Student: What surface does this nanobody cover on its target, an aspartate/glutamate/uridylate kinase from Chromatiaceae?

Tutor: A patch of helices and loops that mixes charged side chains, small hydrophobic ones and exposed backbone. Every structure and binding outcome here is computed, not measured.

Student: The target sequence is: MWVVKLGGSLYESHYLPRWLQRLATYEGQIVIVPGGGPFADQVRHAQNRWRIADACAHAMALLAMEQFGRLLQGLEPRLCLAASRKDIKQALSQQRVPIWLPAAELLDQPAIPESWEVTSDSLAVWLSGQLKARRLVLIKQARLSEPVISARALAAQGIVDAAFPHFLHSLTVPCYCITADDYLQITRTGMANMGTRICPDK

The starting nanobody, numbered sequentially rather than by an antibody scheme, is: QVQLVESGGGLVQPGGSLRLSCVDSRSITPFFSNNWYRQAPGKERELVAALISSGITLYADSVKGRFTISRDNAKNTVYLQMRDLKPEDTAVYYCNLQDIFDPENSPWGQGTQVTVSS

Computed backbone of the complex, before any changes:
């Protein structure tokens, strides 16, 4: 089972429908983690305008991920929505591809401290650990030519957030970064090129 | 378009202090992460300090105890207070105000030079 994070920046990408088609037709098990897309931008504007507390902004950001997730499902109806890890496991057992809707499960369970400013990349790492995924794949706009990069170097290039190397350090699941225009790397039976392997910092 | 303006760099003797500032020209915008990076000649860019909202600060091991990152919301400014400066701190310092849900679209400043020499 793979966890695939579709970054919110893909909202602007011509490749988004093609990624969704490839993920929907892959014969293995995939769980999709949505980014926040333009909906997360509105959370930031609201927090700036009304000076709302970080906890409130965090809750709104999880809902923004759900809005983007519902957009993804609307674009590719073969995908399904799953609002809990239990629903994810049930969807996978039915050979469906769930999009994770994180808000209901995370807002009622303080398993992830709000002070960590849980990013969509860090949520994908967390979920990968919870589900014991075989791989975590991040779809990013940036193109990387190296077969391997450190998480620290990736953050220094602005491709992942500055806290991502810290979160990845505790993950035992292999993590990869694939550029958005390489959607052909996912086939019906596997992935021809996993992209760039992200190595945790020591 | 977002324009970040760094200031406060300059020439300082070893053991000296500088305070770098980063201003977002658009207004007060609470970014989820406020970062300072640096790049010395011939080296890769490295994280110096990050202030992730009000709860988490991260520092490079080489600057822990000497550098402090902070934000003044009234002035819409992110600071890097540098104390006990060493020649190895010589670099161009960049601020990066990052949306942690979509870091690839986050703006970078143009950089400010810090030089530590006797």
């Amino acid at each position: 089972m793979w966890v695939v994070k579709l970054g919110g920046s893909l909202y602007e990408s011509h490749y988004l429908p093609r990624w969704l088609q490839r993920l929907a037709t892959y014969e293995g098990q995939i769980v999709i983690v949505p980014g926040g897309g333009p909906f997360a931008d509105q959370v930031r504007h609201a927090q700036n305008r009304w000076r709302i507390a970080d906890a409130c902004a965090h809750a709104m950001a999880l809902l923004a991920m759900e809005q983007f997730g519902r957009l993804l499902q609307g674009l590719e109806p073969r995908l399904c929505l799953a609002a809990s890890r239990k629903d994810i496991k049930q969807a996978l057992s039915q050979q469906r591809v769930p999009i994770w809707l994180p808000a209901a499960e995370l807002l009622d369970q303080p398993a992830i401290p709000e002070s960590w400013e849980v990013t969509s990349d860090s949520l994908a790492v967390w979920l990968s650990g919870q589900l014991k995924a075989r791989r975590l794949v991040l779809i990013k706009q940036a193109r990387l030519s190296e077969p391997v990069i450190s998480a620290r170097a990736l953050a220094a290039q602005g491709i992942v957030d500055a806290a991502f190397p810290h979160f990845l350090h505790s993950l035992t699941v292999p993590c990869y970064c694939i550029t958005a225009d390489d959607y052909l790397q996912i086939t019906r039976t596997g992935m021809a090129n996993m992209g760039t392997r992200i190595c945790p910092d020591k | 378009q977002v324009q970040l303006v760094e200031s406060g760099g300059g020439l300082v003797q070893p053991g000296g202090s500088l305070r770098l500032s980063c201003v977002d020209s658009r207004s007060i915008t609470p970014f989820f992460s406020n970062n300072w990076y640096r790049q010395a000649p011939g080296k890769e860019r490295e994280l110096v300090a990050a202030l992730i909202s009000s709860g988490i600060t991260l520092y490079a091991d080489s600057v822990k105890g000497r550098f402090t990152i902070s934000r003044d919301n009234a002035k819409n400014t992110v600071y890097l207070q540098m104390r006990d400066l060493k020649p190895e701190d010589t670099a161009v310092y960049y601020c990066n105000l990052q949306d942690i849900f979509d870091p690839e679209n986050s703006p970078w400043g143009q950089g400010t030079q810090v030089t530590v020499s006797s």

Each round mutates the best design so far and is compared with it. In the first, do Phe31→Leu in CDR1 and Ser54→Arg in CDR2 reduce predicted affinity?

Tutor: No, they raise it, and both are kept. The starting binder has no reliable pose. Now Leu31 nestles against target Val43, Arg44 and Ala61, while Arg54 forms salt bridges with target Glu114 and Glu117. A hydrophobic anchor and a complementary charge plausibly work together.

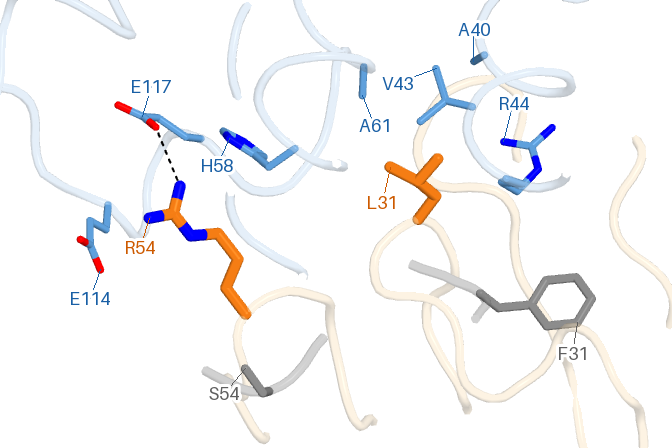
Phe31→Leu and Ser54→Arg near target Val43, Arg44, Glu114 and Glu117, with the old binder laid onto the new pose, old side chains gray, new ones orange and target residues blue. The close-ups each come from a single predicted structure, whose polar contacts are dashed; the text counts only contacts that most of the models share.

Student: Is Thr29→Ser, Pro30→Ser and Phe32→Ile, with Ile100→Leu in CDR3, worth pursuing?

Tutor: Yes, it is predicted to bind better and carries forward. Thr29 only grazed the target, whereas Ser29 hydrogen-bonds to its Gln47. Ser30 bonds to target Gln47 and Asp54, where proline merely packed. Ile32 still rests on target Arg44, and Leu100 lies against Val118 and Thr119. The serines suit this polar patch, though no mutation is isolated.

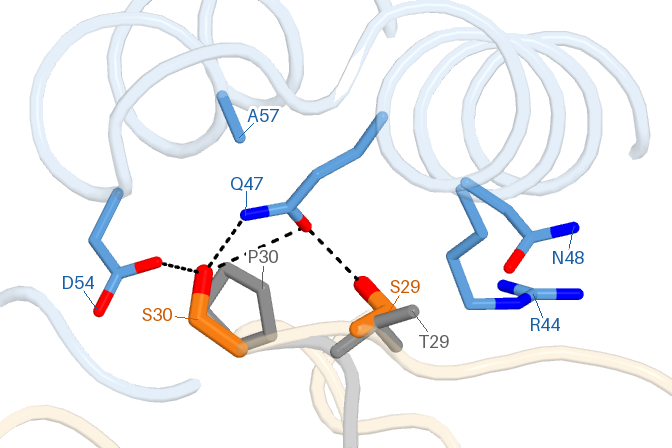
Pro30→Ser and Thr29→Ser beside target Arg44, Gln47 and Asp54.

Student: Is predicted binding preserved, improved or reduced after Ser30→Val and Ser53→Thr?

Tutor: Roughly preserved, so neither is adopted. Val30 gives up serine's side-chain hydrogen bonds but keeps the backbone bond to target Gln47 and packs against Asp54 and Ala57, perhaps compensating. Binder position 53 makes little contact either way.

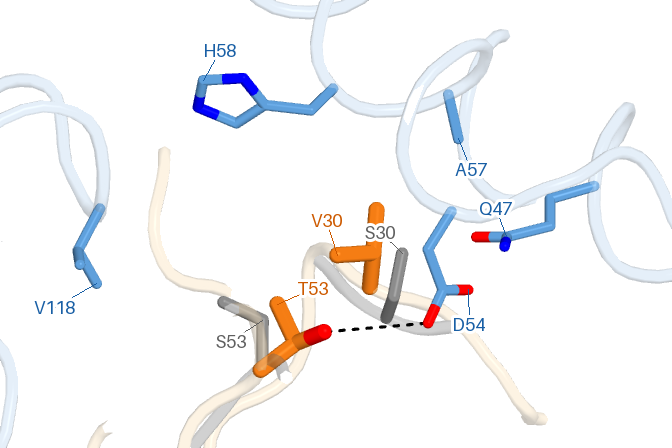
Ser30→Val and Ser53→Thr with target Gln47, Asp54, Ala57 and Val118.

Student: Do Leu31→Ile and Ser33→Asp lower the modelled affinity?

Tutor: Yes, sharply, and they are dropped. Ile31 packs much as leucine does, but Asp33 replaces a marginal serine with negative charge near target Glu117 and Asp161. Repulsion is a likely cause. Binder Asp99 also loses its salt bridge to target Arg44.

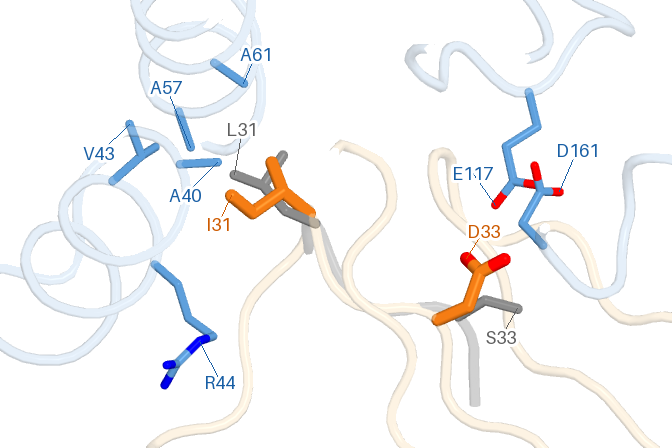
Leu31→Ile and Ser33→Asp with target Val43, Arg44, Glu117 and Asp161.

Student: Is the Ser29→Thr, Ser30→Pro and Arg54→Ser variant worth taking further?

Tutor: No, predicted binding is far worse. Restoring these starting residues leaves no dependable pose. They displace the serines that bond to target Gln47 and the arginine paired with Glu114, so those contacts probably matter as a group.

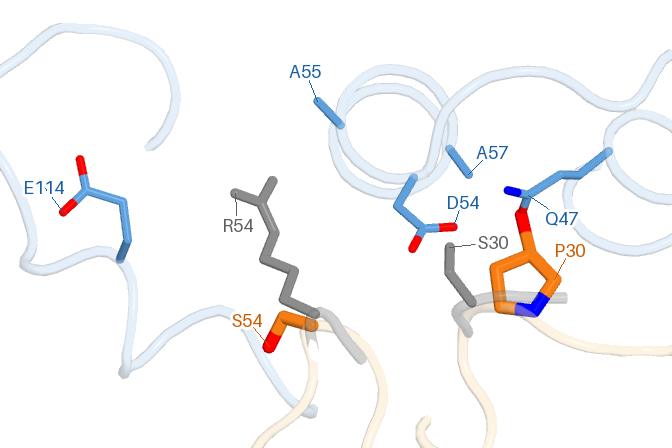
Ser30→Pro and Arg54→Ser near target Gln47, Asp54 and Glu114.

Student: How does predicted binding respond to Ile52→Leu and Ser53→Gly?

Tutor: It improves, giving a new best design so far. Leu52 keeps isoleucine's contact with target Ala163 and adds Glu117. Ser53 hardly reached the target, but the backbones of Gly53 and Arg54 now hydrogen-bond to that glutamate. Glycine's flexibility may let CDR2 settle around it.

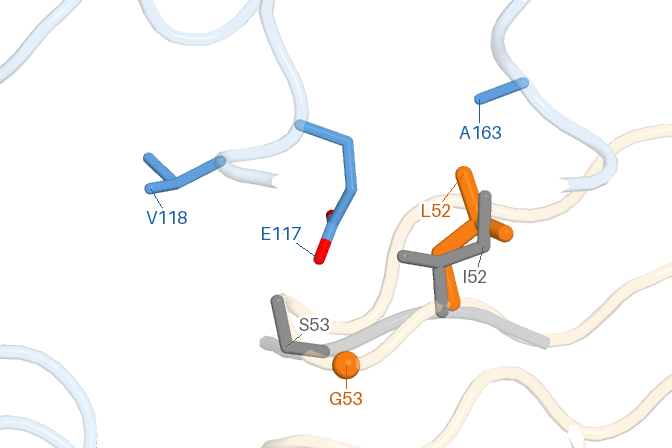
Ile52→Leu and Ser53→Gly beside target Glu117, Val118 and Ala163.

Student: Do Ile56→Ser, Leu58→Ile and Asp102→Asn weaken predicted binding?

Tutor: No, they strengthen it, and all are retained. Binder position 56 stays peripheral, and 58 still leans on target Ala163. Asp102 sat close to target Asp41; neutral Asn102 keeps the hydrogen bond to the target's Ser9 backbone and packs against Gly37. Relieving that repulsion is the likeliest explanation.

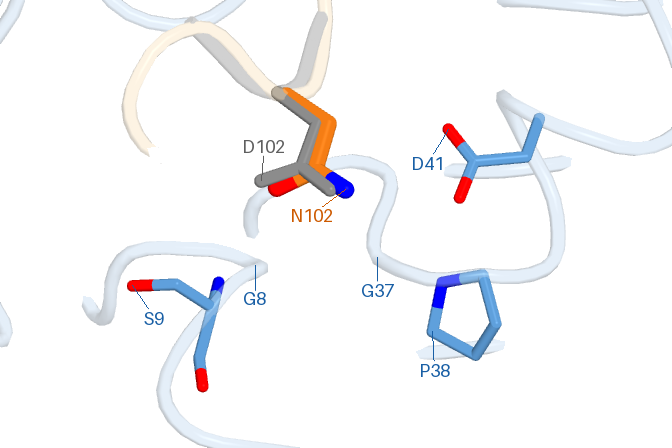
Asp102→Asn among target Ser9, Gly37 and Asp41.

Student: Does Arg26→Asn, Ser33→Trp and Asn102→Phe merit pursuit?

Tutor: No, it is expected to bind much worse, with no convincing pose. Arg26 and Ser33 only brushed the target, while phenylalanine cannot supply asparagine's side-chain hydrogen bonding beside target Ser9. Either new ring could also crowd the interface.

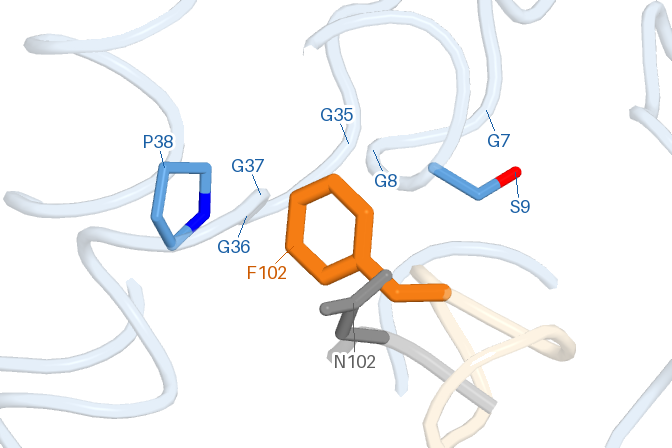
Asn102→Phe near target Ser9, Gly36 and Gly37, with the variant laid onto the earlier design's pose.

Student: After Asn35→Gln and Leu100→Glu, is modelled binding preserved, improved or reduced?

Tutor: Greatly reduced, so both are discarded. Gln35 packs more fully against target Ala162, though binder Leu47 loses that contact. Glu100 keeps leucine's packing on target Thr119 and backbone bond to Ser120, but brings negative charge near Glu117. As with Asp33, repulsion seems likely.

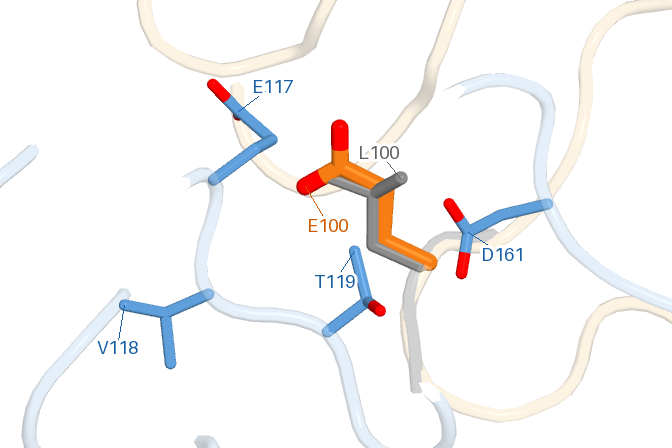
Leu100→Glu beside target Glu117, Thr119 and Asp161.

Student: Do Ile28→Glu, Ser29→Val and Glu104→Gly cost predicted affinity?

Tutor: Yes, a great deal, and they are left behind. Glu104 hydrogen-bonds to target Ser9 and the backbone of Gln141 and Ala142, and packs against Lys140 and Ile159; glycine loses all of that. Val29 forfeits serine's bond to target Gln47. Glu28 gains packing on target Arg44, apparently too little to compensate.

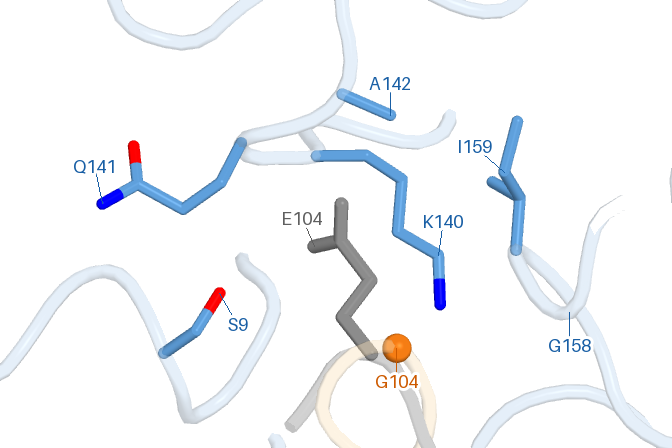
Glu104→Gly with target Ser9, Lys140, Gln141, Ala142 and Ile159.

Student: Is Leu31→Phe, Arg54→Ser and Leu100→Thr a variant to pursue?

Tutor: No, it binds far worse in the prediction. Ser54 still bonds to target Glu117, without arginine's packing, and Thr100 still meets Thr119 and Ser120. Phe31 loses target Ala57, while binder Ser29 and Ser30 lose hydrogen bonds to Gln47 and Asp54, respectively. The larger ring may push CDR1 out of place.

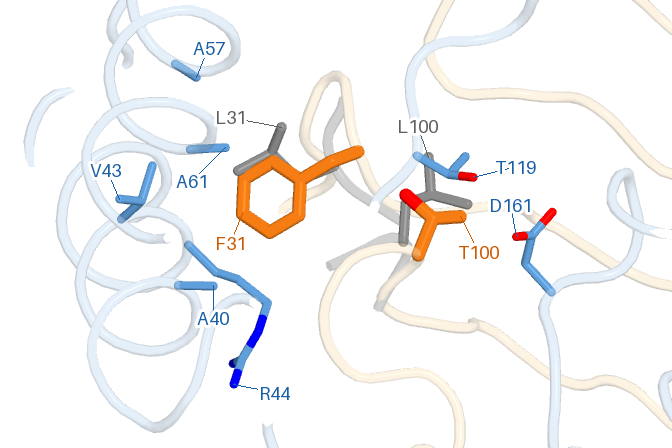
Leu31→Phe and Leu100→Thr with target Val43, Ala57, Ala61 and Thr119.

Student: What happens to computed binding with Ile32→Tyr and Leu100→Lys?

Tutor: It falls steeply, and neither is kept. Tyr32 adds a hydrogen bond to target Arg44, and Lys100 a salt bridge to Glu117. However, binder Gln98, Phe101 and Asn102 lose their bonds to the target backbone at Gly158, Gly36 and Ser9. Seating CDR3 seems to matter more than gaining a charge pair.

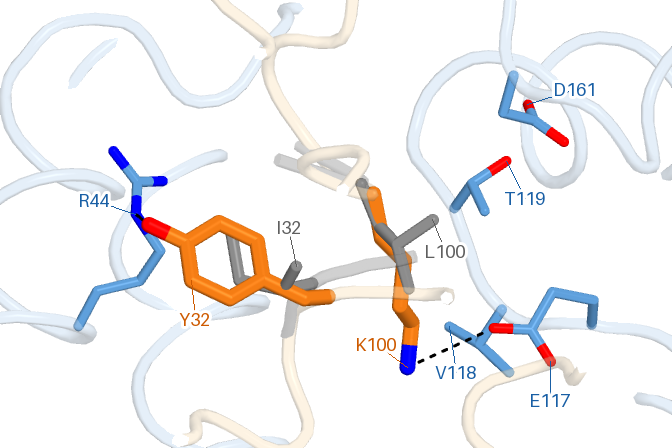
Leu100→Lys and Ile32→Tyr near target Arg44, Glu117 and Thr119.

Student: Do Arg54→Gly and Glu104→Phe reduce the expected affinity?

Tutor: Yes, heavily, so the design stays as it is. No trustworthy pose emerges. Glycine has no side chain to lay against target Glu117, and phenylalanine cannot copy glutamate's hydrogen bonds around target Ser9 and Gln141. Either loss could be responsible.

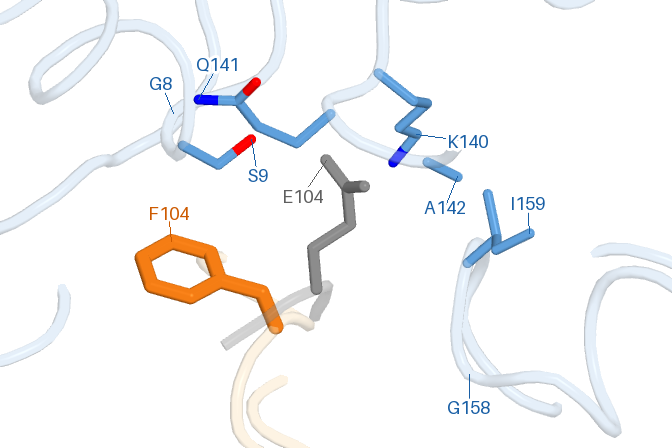
Glu104→Phe near target Ser9, Lys140, Gln141 and Ala142.

Student: Is Arg26→Phe, Ile32→Lys, Asp99→Thr and Phe101→Ser worth following up?

Tutor: No, its predicted binding is much poorer and its pose uncertain. Phe101 spans target Ala61, Met65, Val118, Thr119 and Ser120, a hollow serine probably cannot fill. Thr99 removes the charge paired with target Arg44, and Lys32 could repel that same arginine. The blame cannot be divided among them.

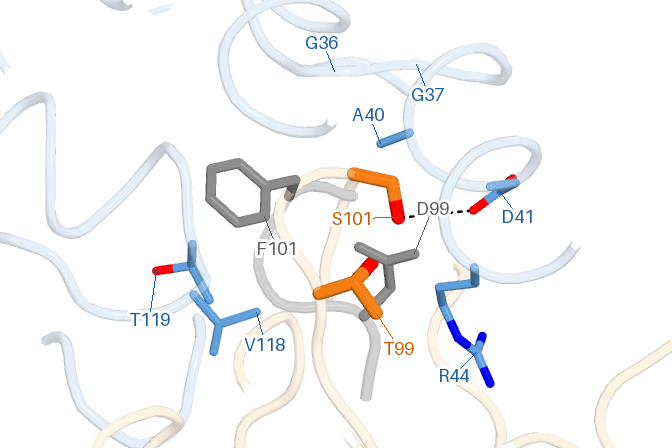
Phe101→Ser and Asp99→Thr with target Gly36, Arg44, Val118 and Thr119.

Student: With Arg26→Asn, Ser30→Lys, Leu52→Ser and Asp99→Leu, is predicted binding preserved, improved or reduced?

Tutor: Strongly reduced, without a reliable pose, so these go too. Lys30 is long for a spot where serine and valine fit, despite target Asp54 nearby. Ser52 offers less surface than leucine to target Glu117 and Ala163, and Leu99 cannot form a salt bridge with Arg44. Each may contribute.

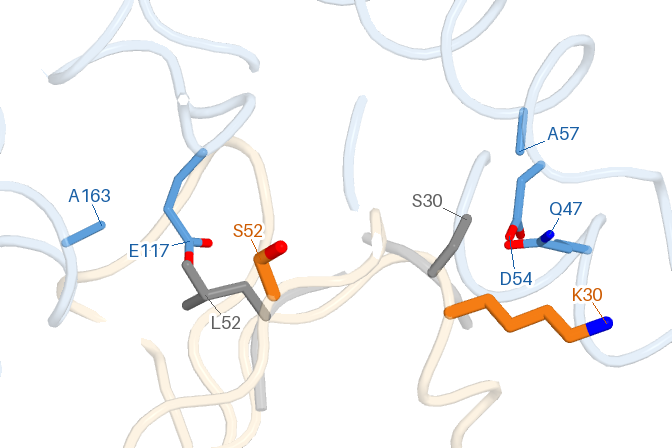
Ser30→Lys and Leu52→Ser near target Gln47, Asp54, Glu117 and Ala163.

Student: Do Leu31→Phe and Asp99→Leu together lower predicted affinity?

Tutor: Yes, drastically; the pose becomes uncertain and the pair is dropped. Leu31 and Asp99 both engage target Arg44, so its packing partner and its charge partner change at once. Removing aspartate also ends an unfavorable approach to target Asp41, but that does not appear to compensate.

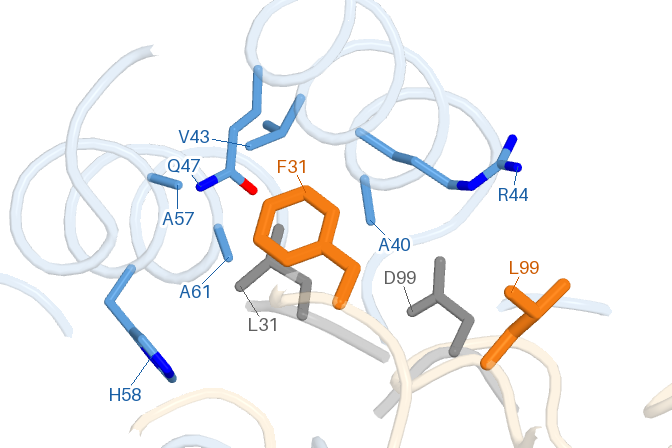
Leu31→Phe and Asp99→Leu around target Val43, Arg44, Ala57 and Ala61.

Student: Is Ser30→Asn, Leu31→Ser and Leu52→Ile worth pursuing?

Tutor: No, modelled binding is far weaker. Ile52 keeps leucine's partners, and Asn30 holds target Asp54 but loses Gln47. Ser31 makes no consistent contact, vacating the patch of target Val43, Arg44, Ala57 and Ala61. Losing that hydrophobic anchor is probably the main cost.

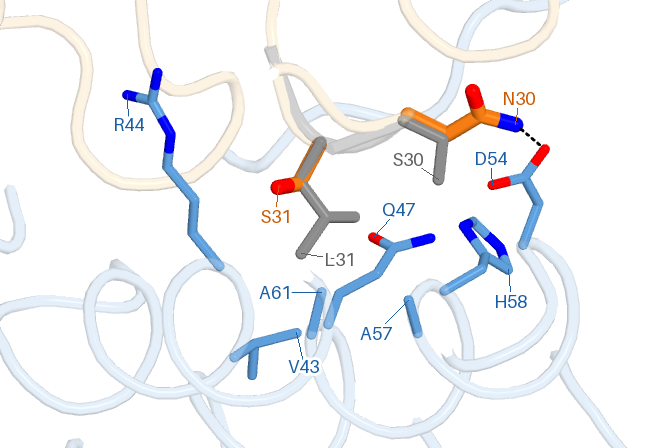
Ser30→Asn and Leu31→Ser with target Val43, Gln47, Asp54 and Ala61.

Student: Which design comes out best overall?

Tutor: The one from round seven, combining the mutations of rounds one, two, six and seven. It has a confident modelled interface and is predicted to bind far better than the start.

Its sequence is: QVQLVESGGGLVQPGGSLRLSCVDSRSISSLISNNWYRQAPGKERELVAALLGRGSTIYADSVKGRFTISRDNAKNTVYLQMRDLKPEDTAVYYCNLQDLFNPENSPWGQGTQVTVSS

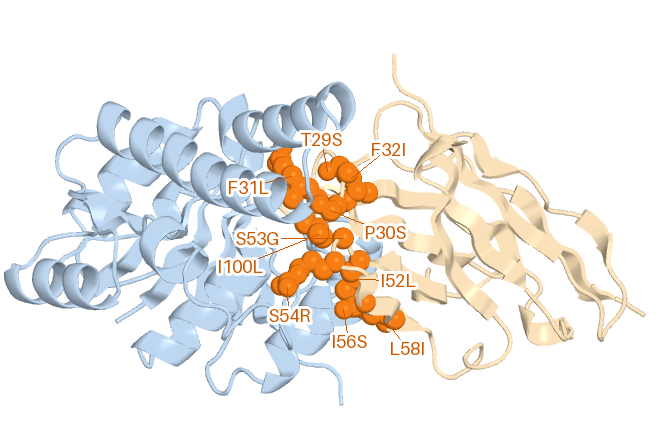
The final complex, with the target pale blue, the binder pale orange and side chains that differ from the start as orange spheres.

Student: So what does this target want from a binder?

Tutor: Mutations came in groups, so preferences at single positions are inferences. In CDR1, the predictions favor small residues at 29 and 30 beside target Gln47 and Asp54, with serine at both, though valine seems tolerated at 30. They favor medium aliphatic side chains at 31 and 32, with Leu31 covering the target's Val43 and Ala61 patch. In CDR2, Leu52, Gly53 and Arg54 wrap target Glu117.

In CDR3, they favor Asp99 opposite target Arg44, leucine at 100, a large hydrophobe like Phe101, neutral polar Asn102, and Glu104 for its hydrogen bonds around target Ser9 and Gln141. Framework Tyr37, Leu47 and Trp108 add packing on target alanines.

They disfavor acids at binder positions 33, 100 and 102, where target carboxylates lie close, as well as phenylalanine or serine at 31, stripping the side chains from 101 or 104, and new contacts that come at the expense of CDR3's hydrogen bonds to the target backbone.